Fitting a helical minibinder to an iron uptake regulatory protein

This site on the iron uptake regulatory protein from Thermotogae posed a problem of mixed chemistry. A helical region rich in polar and charged side chains lay beside strands and a loop carrying isoleucines, a proline and serines. A 77-residue minibinder had to cover both surfaces using two helices.

Target sequence: MKRYAEMLKERNIRPTVQRIEILKFIVESKRHPSADEIYEHLKGKIHAISRATVYNTVSLLSEKKVIKEIITPSSIRYDFELVEHHHFYCTKCKKVYDIFESLPEVPKIDSVEGHKVMNIQYCLVGICKDCLNGGE

Starting binder sequence: GYREQRELYRQYRRLYHRHARKYREMEQELIDALAAAGGRDPEIKEELRELRYNFRKNLRKMRRFLRAMRAYLRRLQ

A model of the two together, with the target as the first chain:
């Protein structure tokens, strides 16, 4: 609780109980939850939490770069990670995997259409190894 | 391949529409909560303002992404 409150304060975010618990779930789940999954986990555990509160919170955390948005074909997911990495989305089971291995040819582009490029990250889409092996 | 990219485009388009529906539901819940509070709860008003801002920003981003995918599909044809 104190650690998560400090993470919010460092970004000038008032550390409400709801915001702390949402951030805590994202950090501790390690599953890249959607806003609906965050809401389903916290409803009944936190008095009067609403879907709008969850959505507004993950939007604020993303804007302040505390977490990242992962836009997948099935849902928008949220990730907390200190190390830059890539993602893999499985179209069969809909899981999102972290890819820490260096992919060979990340383009080095300093600008595009007049925008300054500071980082490039891949989101790979395909069929994961579990689904290729018959899956469950 | 072209067919796989077209299917992904369609999935992202469906995601965009689902998000629009979820926004309208969340917006209505806040409007109803504000009315139940006598129309004067500043925290509900602020939350509604935030929701509208965040949703419009998100939809704008998703529309740009869909346009880019559509343009890419046309080049593959």
């Amino acid at each position: 609780m104190k650690r998560y409150a400090e993470m919010l304060k460092e970004r000038n975010i008032r550390p409400t109980v709801q915001r702390i618990e949402i951030l805590k779930f994202i950090v501790e789940s390690k599953r890249h939850p959607s806003a609906d999954e965050i809401y389903e986990h916290l409803k009944g555990k936190i008095h009067a939490i609403s879907r709008a509160t969850v959505y507004n919170t993950v939007s604020l955390l993303s804007e302040k770069k505390v977490i990242k948005e992962i836009i997948t074909p099935s849902s928008i997911r949220y990730d907390f990670e200190l190390v830059e990495h890539h993602h893999f989305y499985c179209t069969k089971c809909k899981k999102v995997y972290d890819i820490f291995e260096s992919l060979p040819e990340v383009p080095k582009i300093d600008s595009v259409e007049g925008h300054k490029v500071m980082n490039i990250q891949y989101c790979l889409v395909g069929i994961c190894k579990d689904c290729l092996n018959g899956g469950e | 391949g072209y067919r796989e990219q077209r299917e992904l485009y369609r999935q992202y388009r469906r995601l965009y529409h689902r998000h629009a529906r979820k926004y309208r539901e969340m917006e209505q819940e806040l409007i109803d909560a504000l009315a139940a509070a006598g129309g004067r709860d500043p925290e509900i008003k602020e939350e509604l303002r935030e929701l509208r801002y965040n949703f419009r920003k998100n939809l704008r981003k998703m529309r740009r992404f869909l346009r880019a995918m559509r343009a890419y599909l046309r080049r593959l044809q």

All structures and outcomes here were computed predictions, and none was checked by experiment. Each candidate was made from, and compared with, the best design up to that point, which I call the template.

L30F was predicted to render the binder far less sticky toward the target. The leucine, on binder helix 1, had rested against target A52, and with phenylalanine the complex could no longer be modelled reliably. The rigid ring may have been too bulky, though there were no trustworthy contacts to show it. The starting design remained the template.

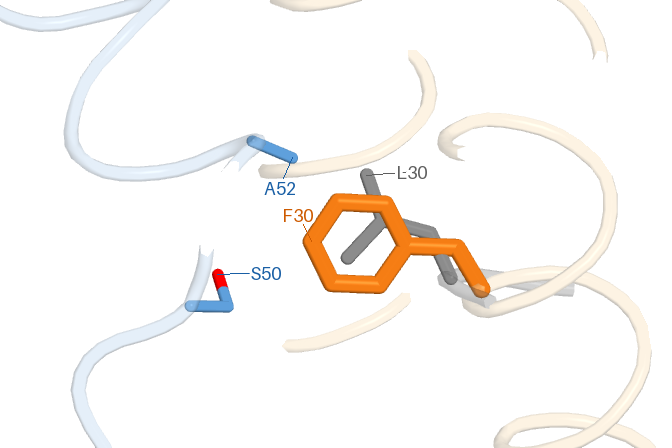
L30F beside target S50 and A52, with the old side chain in gray, the new one in orange and target residues in blue. The close-ups each come from a single predicted structure, whose polar contacts are dashed; the text counts only contacts that most of the models share.

For H19E, the computed verdict was a gain. This helix 1 position traded contact with target Y55 for contact with I76, on a strand, while binder N54 also came off Y55. No new salt bridge appeared, so I would suspect a better fit of the flexible side chain before invoking its charge. H19E was carried forward.

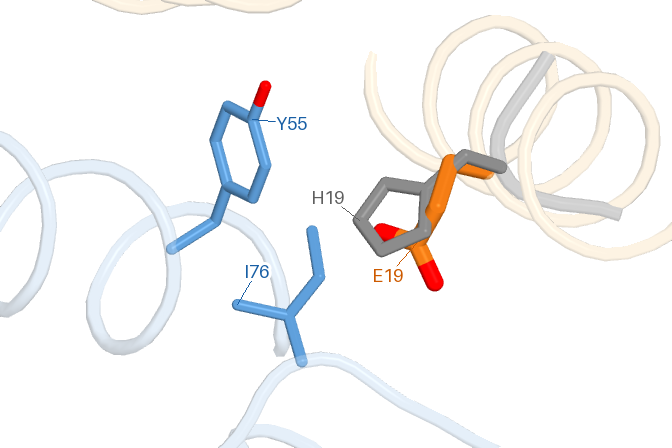
H19E with target Y55 and I76.

With Y12Q, predicted binding went down sharply. The tyrosine on helix 1 had lain across target I71, T72 and P73, where a strand runs into a loop, and glutamine only grazed them. Binder E29 gained a salt bridge to target R51 and binder E47 settled against target T53, but these apparently could not replace the broad face of the ring. The template kept its tyrosine.

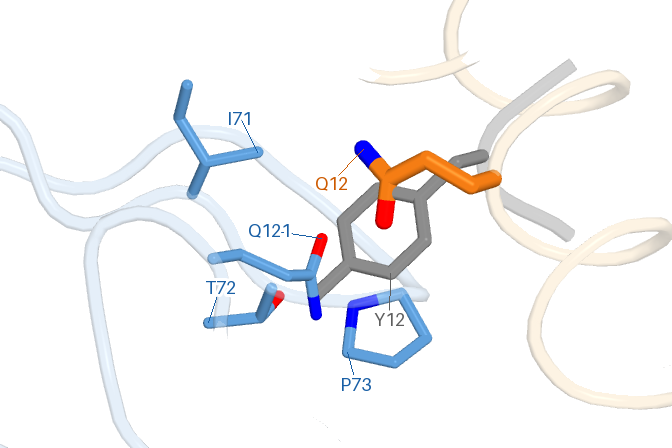
Y12Q with target I71, T72, P73 and Q121.

Under K22D+N58H, modelled binding deteriorated against the template. Binder K22, on helix 1, had formed a salt bridge with target D36, and aspartate put two negative charges side by side. On helix 2, position 58 exchanged hydrogen bonds to target Y55 and S59 for packing against I76. Repulsion seemed the likelier culprit, but the mutations were not separated, and neither was kept.

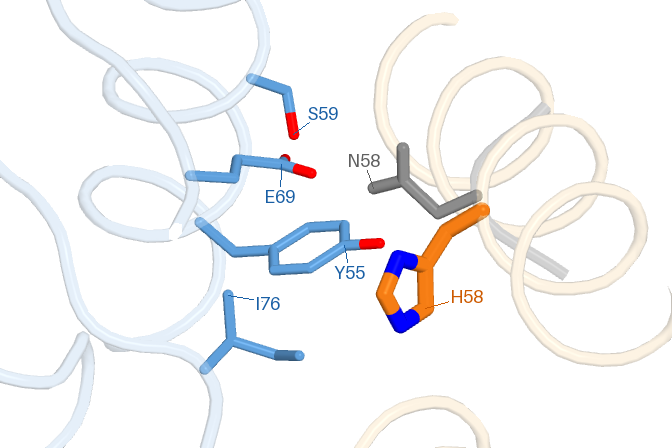
N58H with target Y55, S59, E69 and I76.

If I had to sum up the prediction for L51R, it would be much worse. This helix 2 leucine had leaned on target Y55 while its backbone hydrogen-bonded to N56. Arginine left no dependable bound arrangement, perhaps because a long, charged side chain was hard to accommodate so close to the target helix. The template stood.

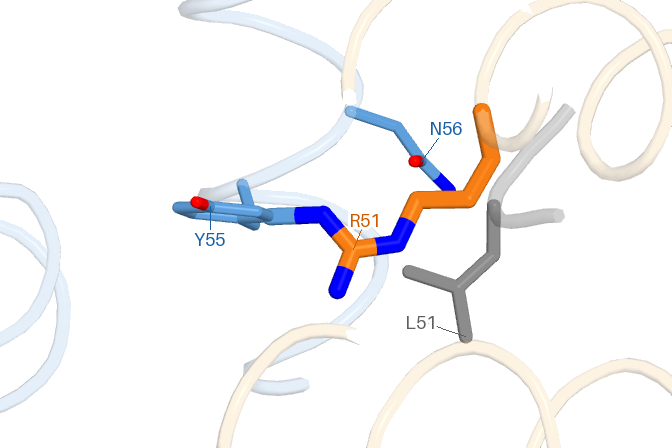
Binder mutation L51R with target Y55 and N56.

N58M+F65M made the binder stickier in the prediction. On helix 2, M58 gave up the asparagine's hydrogen bonds to target Y55 and S59 and lay against I76. Binder M65 packed against target I71, which the phenylalanine had hardly reached, and binder K61 joined it there. Flexible, nonpolar methionines plausibly suited these strand isoleucines, though neither could be credited alone. Both entered the template.

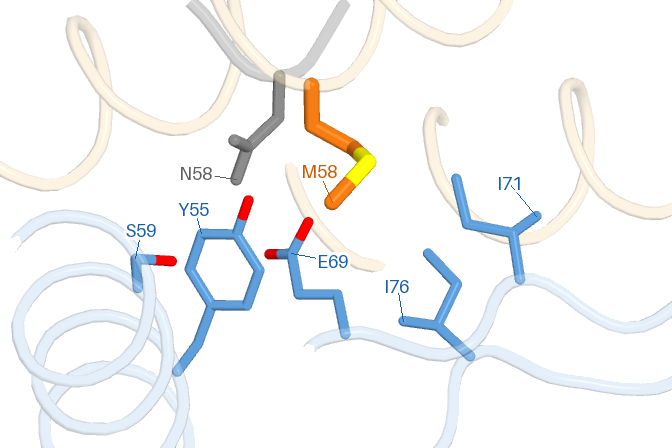
N58M with target Y55, S59, E69, I71 and I76.

The computed verdict on E47D was neutral. The glutamate on helix 2 had hydrogen-bonded to both the side chain and the backbone of target T53. The shorter aspartate lost those bonds but retained the one from its own backbone to target N56, suggesting that the reach to T53 contributed little. The template kept E47.

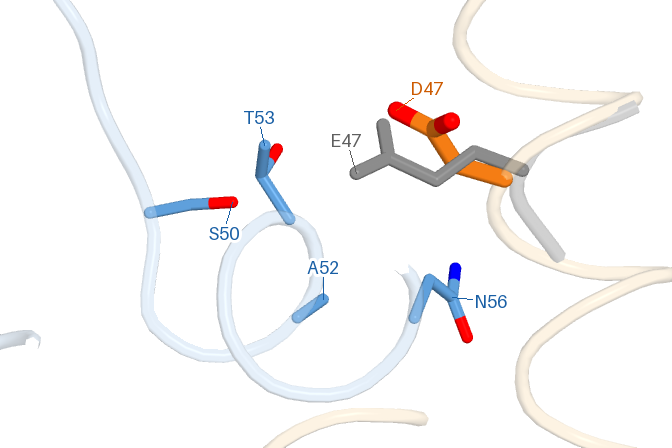
E47D with target S50, A52, T53 and N56.

With N54I, predicted binding went down. The asparagine, on helix 2, had made a hydrogen bond to target N56 and a backbone hydrogen bond to Y55. Isoleucine sat against target N56 and S59 but made neither bond. I inferred that this polar patch preferred a hydrogen-bonding partner to a branched hydrocarbon. The mutation was dropped.

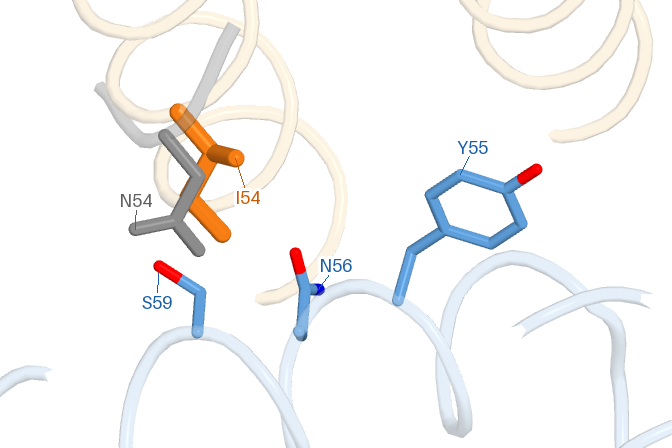
N54I with target Y55, N56 and S59.

For L8W+K61L, modelled binding fell below that of the template. Tryptophan on helix 1 kept the contact with target V125 and added P73, and binder E25 gained a salt bridge to target R51. Leucine at 61, however, lost the salt bridge to target E69 and most of the contact with I71. Losing the lysine may have outweighed the added packing, although the tryptophan could also have hurt. Neither was retained.

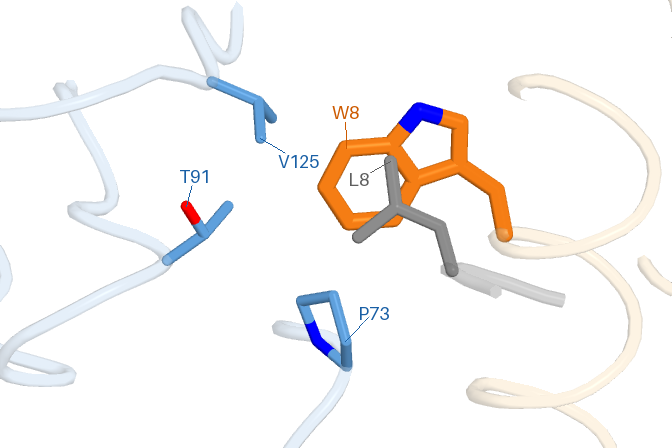
L8W with target P73, T91 and V125.

In a word, the prediction for Q11R was neutral. Glutamine and arginine at this helix 1 position both rested on target P73. Either could presumably offer its methylene groups to the proline ring, and the added charge found no partner. The template was unchanged.

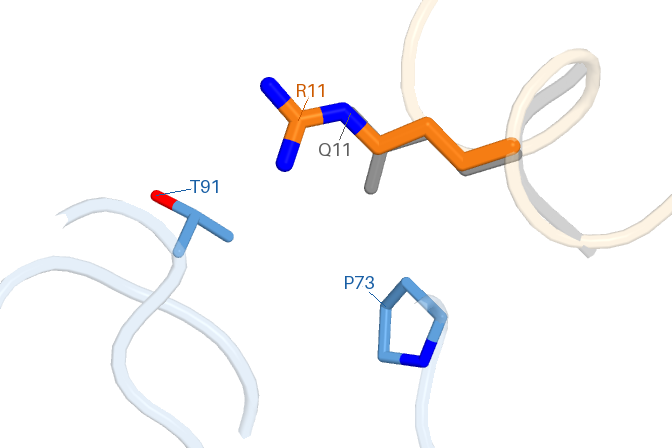
Q11R with target P73 and T91.

E47T was predicted to leave the binder about as sticky as before. Like aspartate, threonine lost the hydrogen bonds to target T53 and preserved the backbone bond to N56. Neither the length nor the charge of the glutamate therefore seemed essential, though it stayed in the template.

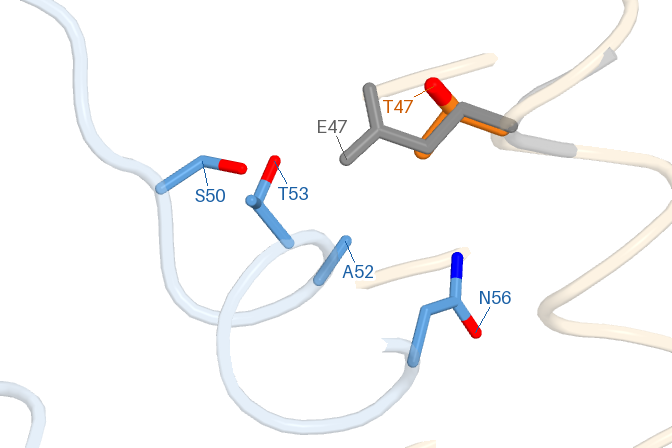
E47T with target S50, A52, T53 and N56.

Y53K drew a computed verdict of no real change. Both side chains at this helix 2 position only brushed target E63, and the lysine formed no salt bridge despite its complementary charge. Binder Y12 lost its hydrogen bond to the backbone of target I71 without evident cost. The mutation was not adopted.

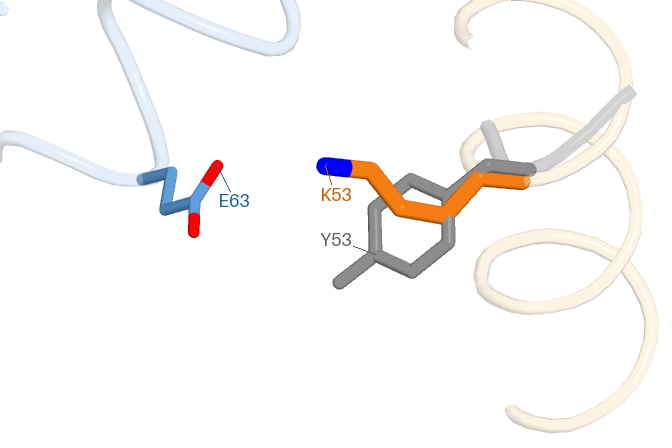
Y53K with target E63.

With Y12M+N54I, predicted binding dropped steeply. Methionine still touched target I71 and P73, but lost T72 and the hydrogen bond to the I71 backbone. Isoleucine at 54 again offered packing without hydrogen bonds. Since N54I alone had done less damage to the same template, removing the ring at 12 probably added to the loss. Both mutations were discarded.

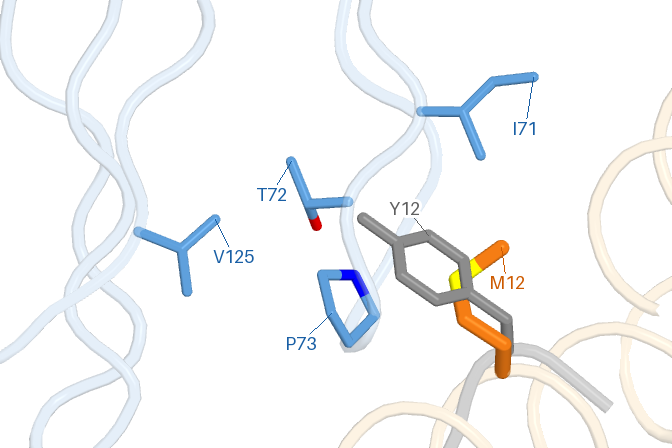
Y12M with target I71, T72, P73 and V125.

Under L59K, modelled binding improved over the template. Neither side chain at this helix 2 position made lasting contact with the target. Elsewhere, binder K22 gained packing against target D36, binder E47 a hydrogen bond to target S50, and binder L51 packing against target N56. Meanwhile, binder Y12 lost its bond to the target I71 backbone, and binder M58 left target I76. These shifts did not clearly explain the gain, which may have been indirect. L59K was carried forward.

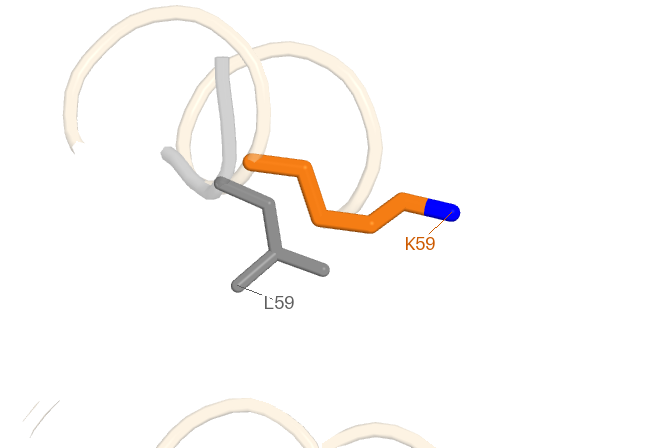
L59K, with no target residue near enough to be drawn.

My summary of the prediction for L15K+E50L would be far worse. On helix 1, L15 had rested on target S75, whereas lysine spread across P73, S74 and S75 and hydrogen-bonded to the T72 backbone. On helix 2, position 50 lost a glancing contact with target R19. Binder E19 also left target I76, and binder E47 lost its bonds to target S50 and the T53 backbone. The added loop contacts may have come at the expense of the wider fit, but I could not blame either mutation alone. The template stood.

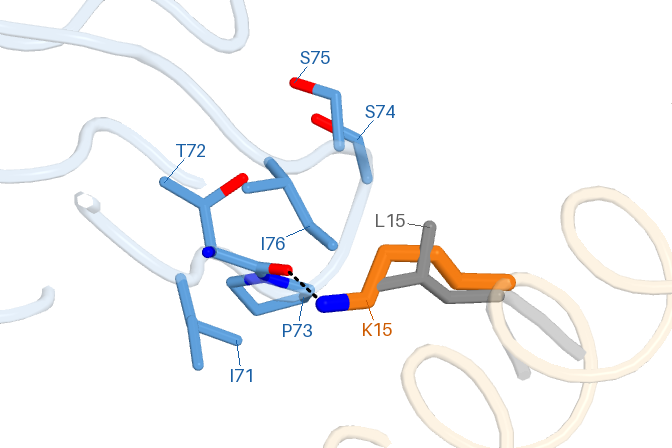
L15K with target residues I71 through I76.

L30M+L51D rendered the binder less sticky in the prediction. Methionine preserved the contact with target A52, but aspartate lost the leucine's packing and backbone hydrogen bond to target N56, and binder E47 let go of target S50. Together with L51R, this suggested that binder position 51 tolerated charge of either sign poorly, although L30M might have contributed. Neither mutation was kept.

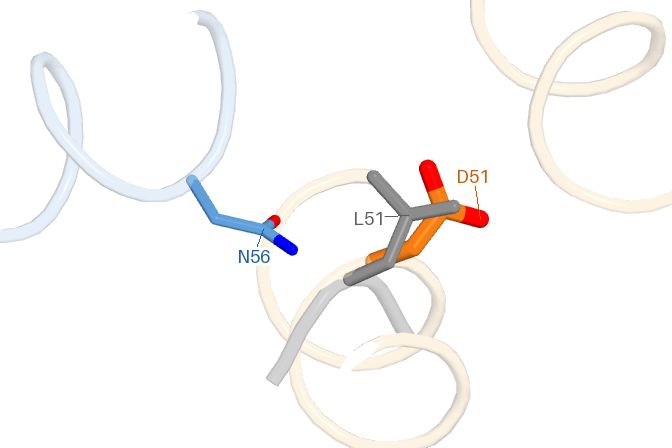
L51D with target N56.

For Y12H, the computed verdict was neutral. Histidine lost contact with target I71 but stayed against T72 and P73. Set beside the glutamine and methionine candidates, this suggested that a flat aromatic ring mattered more than the tyrosine hydroxyl. The template retained Y12.

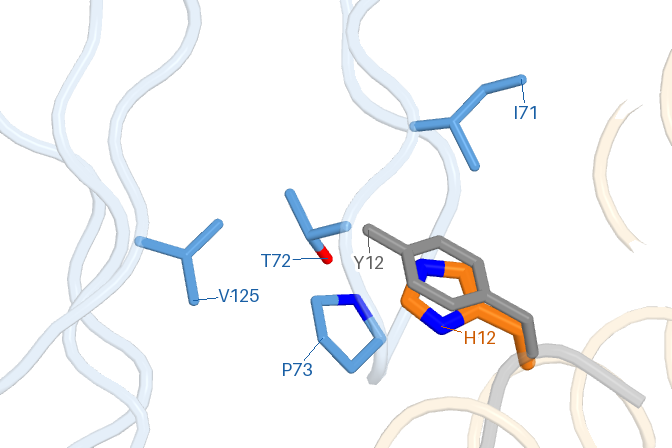
Y12H with target I71, T72, P73 and V125.

The best design overall was H19E+N58M+L59K+F65M. It was predicted to bind far better than the start, and its interface was modelled with confidence.

Final binder sequence: GYREQRELYRQYRRLYHREARKYREMEQELIDALAAAGGRDPEIKEELRELRYNFRKMKRKMRRMLRAMRAYLRRLQ

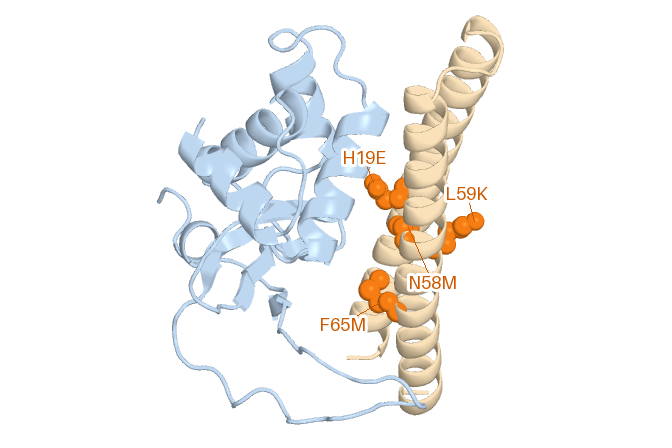
The whole final complex, with the target in pale blue, the binder in pale orange and the side chains that differ from the start as orange spheres.

Along the target's strands and loop, the predictions favored packing. That meant an aromatic ring at binder position 12 against target T72 and P73, leucine at 15 beside target S75, and glutamate at 19 against target I76. They also favored methionines at 58 and 65 as a pair, with binder K61, M62 and M65 finally gathered on target I71. Against the target's helices, they favored leucines at binder positions 30 and 51, meeting target A52 and N56, and a hydrogen-bonding asparagine at 54. The preferred design paired binder K22, E25, K57 and K61 with target D36, R51, E63 and E69, respectively, and carried lysine at 59, outside the interface.

Binder positions 11, 47 and 53 tolerated the substitutions tried. The predictions argued against a bulky ring at 30, a nonaromatic residue at 12, charge at 51 and a branched hydrocarbon at 54. Less certainly, because the evidence came from paired mutations, they also disfavored an acid facing target D36, removing the lysine beside target E69, and combining lysine at 15 with leucine at 50.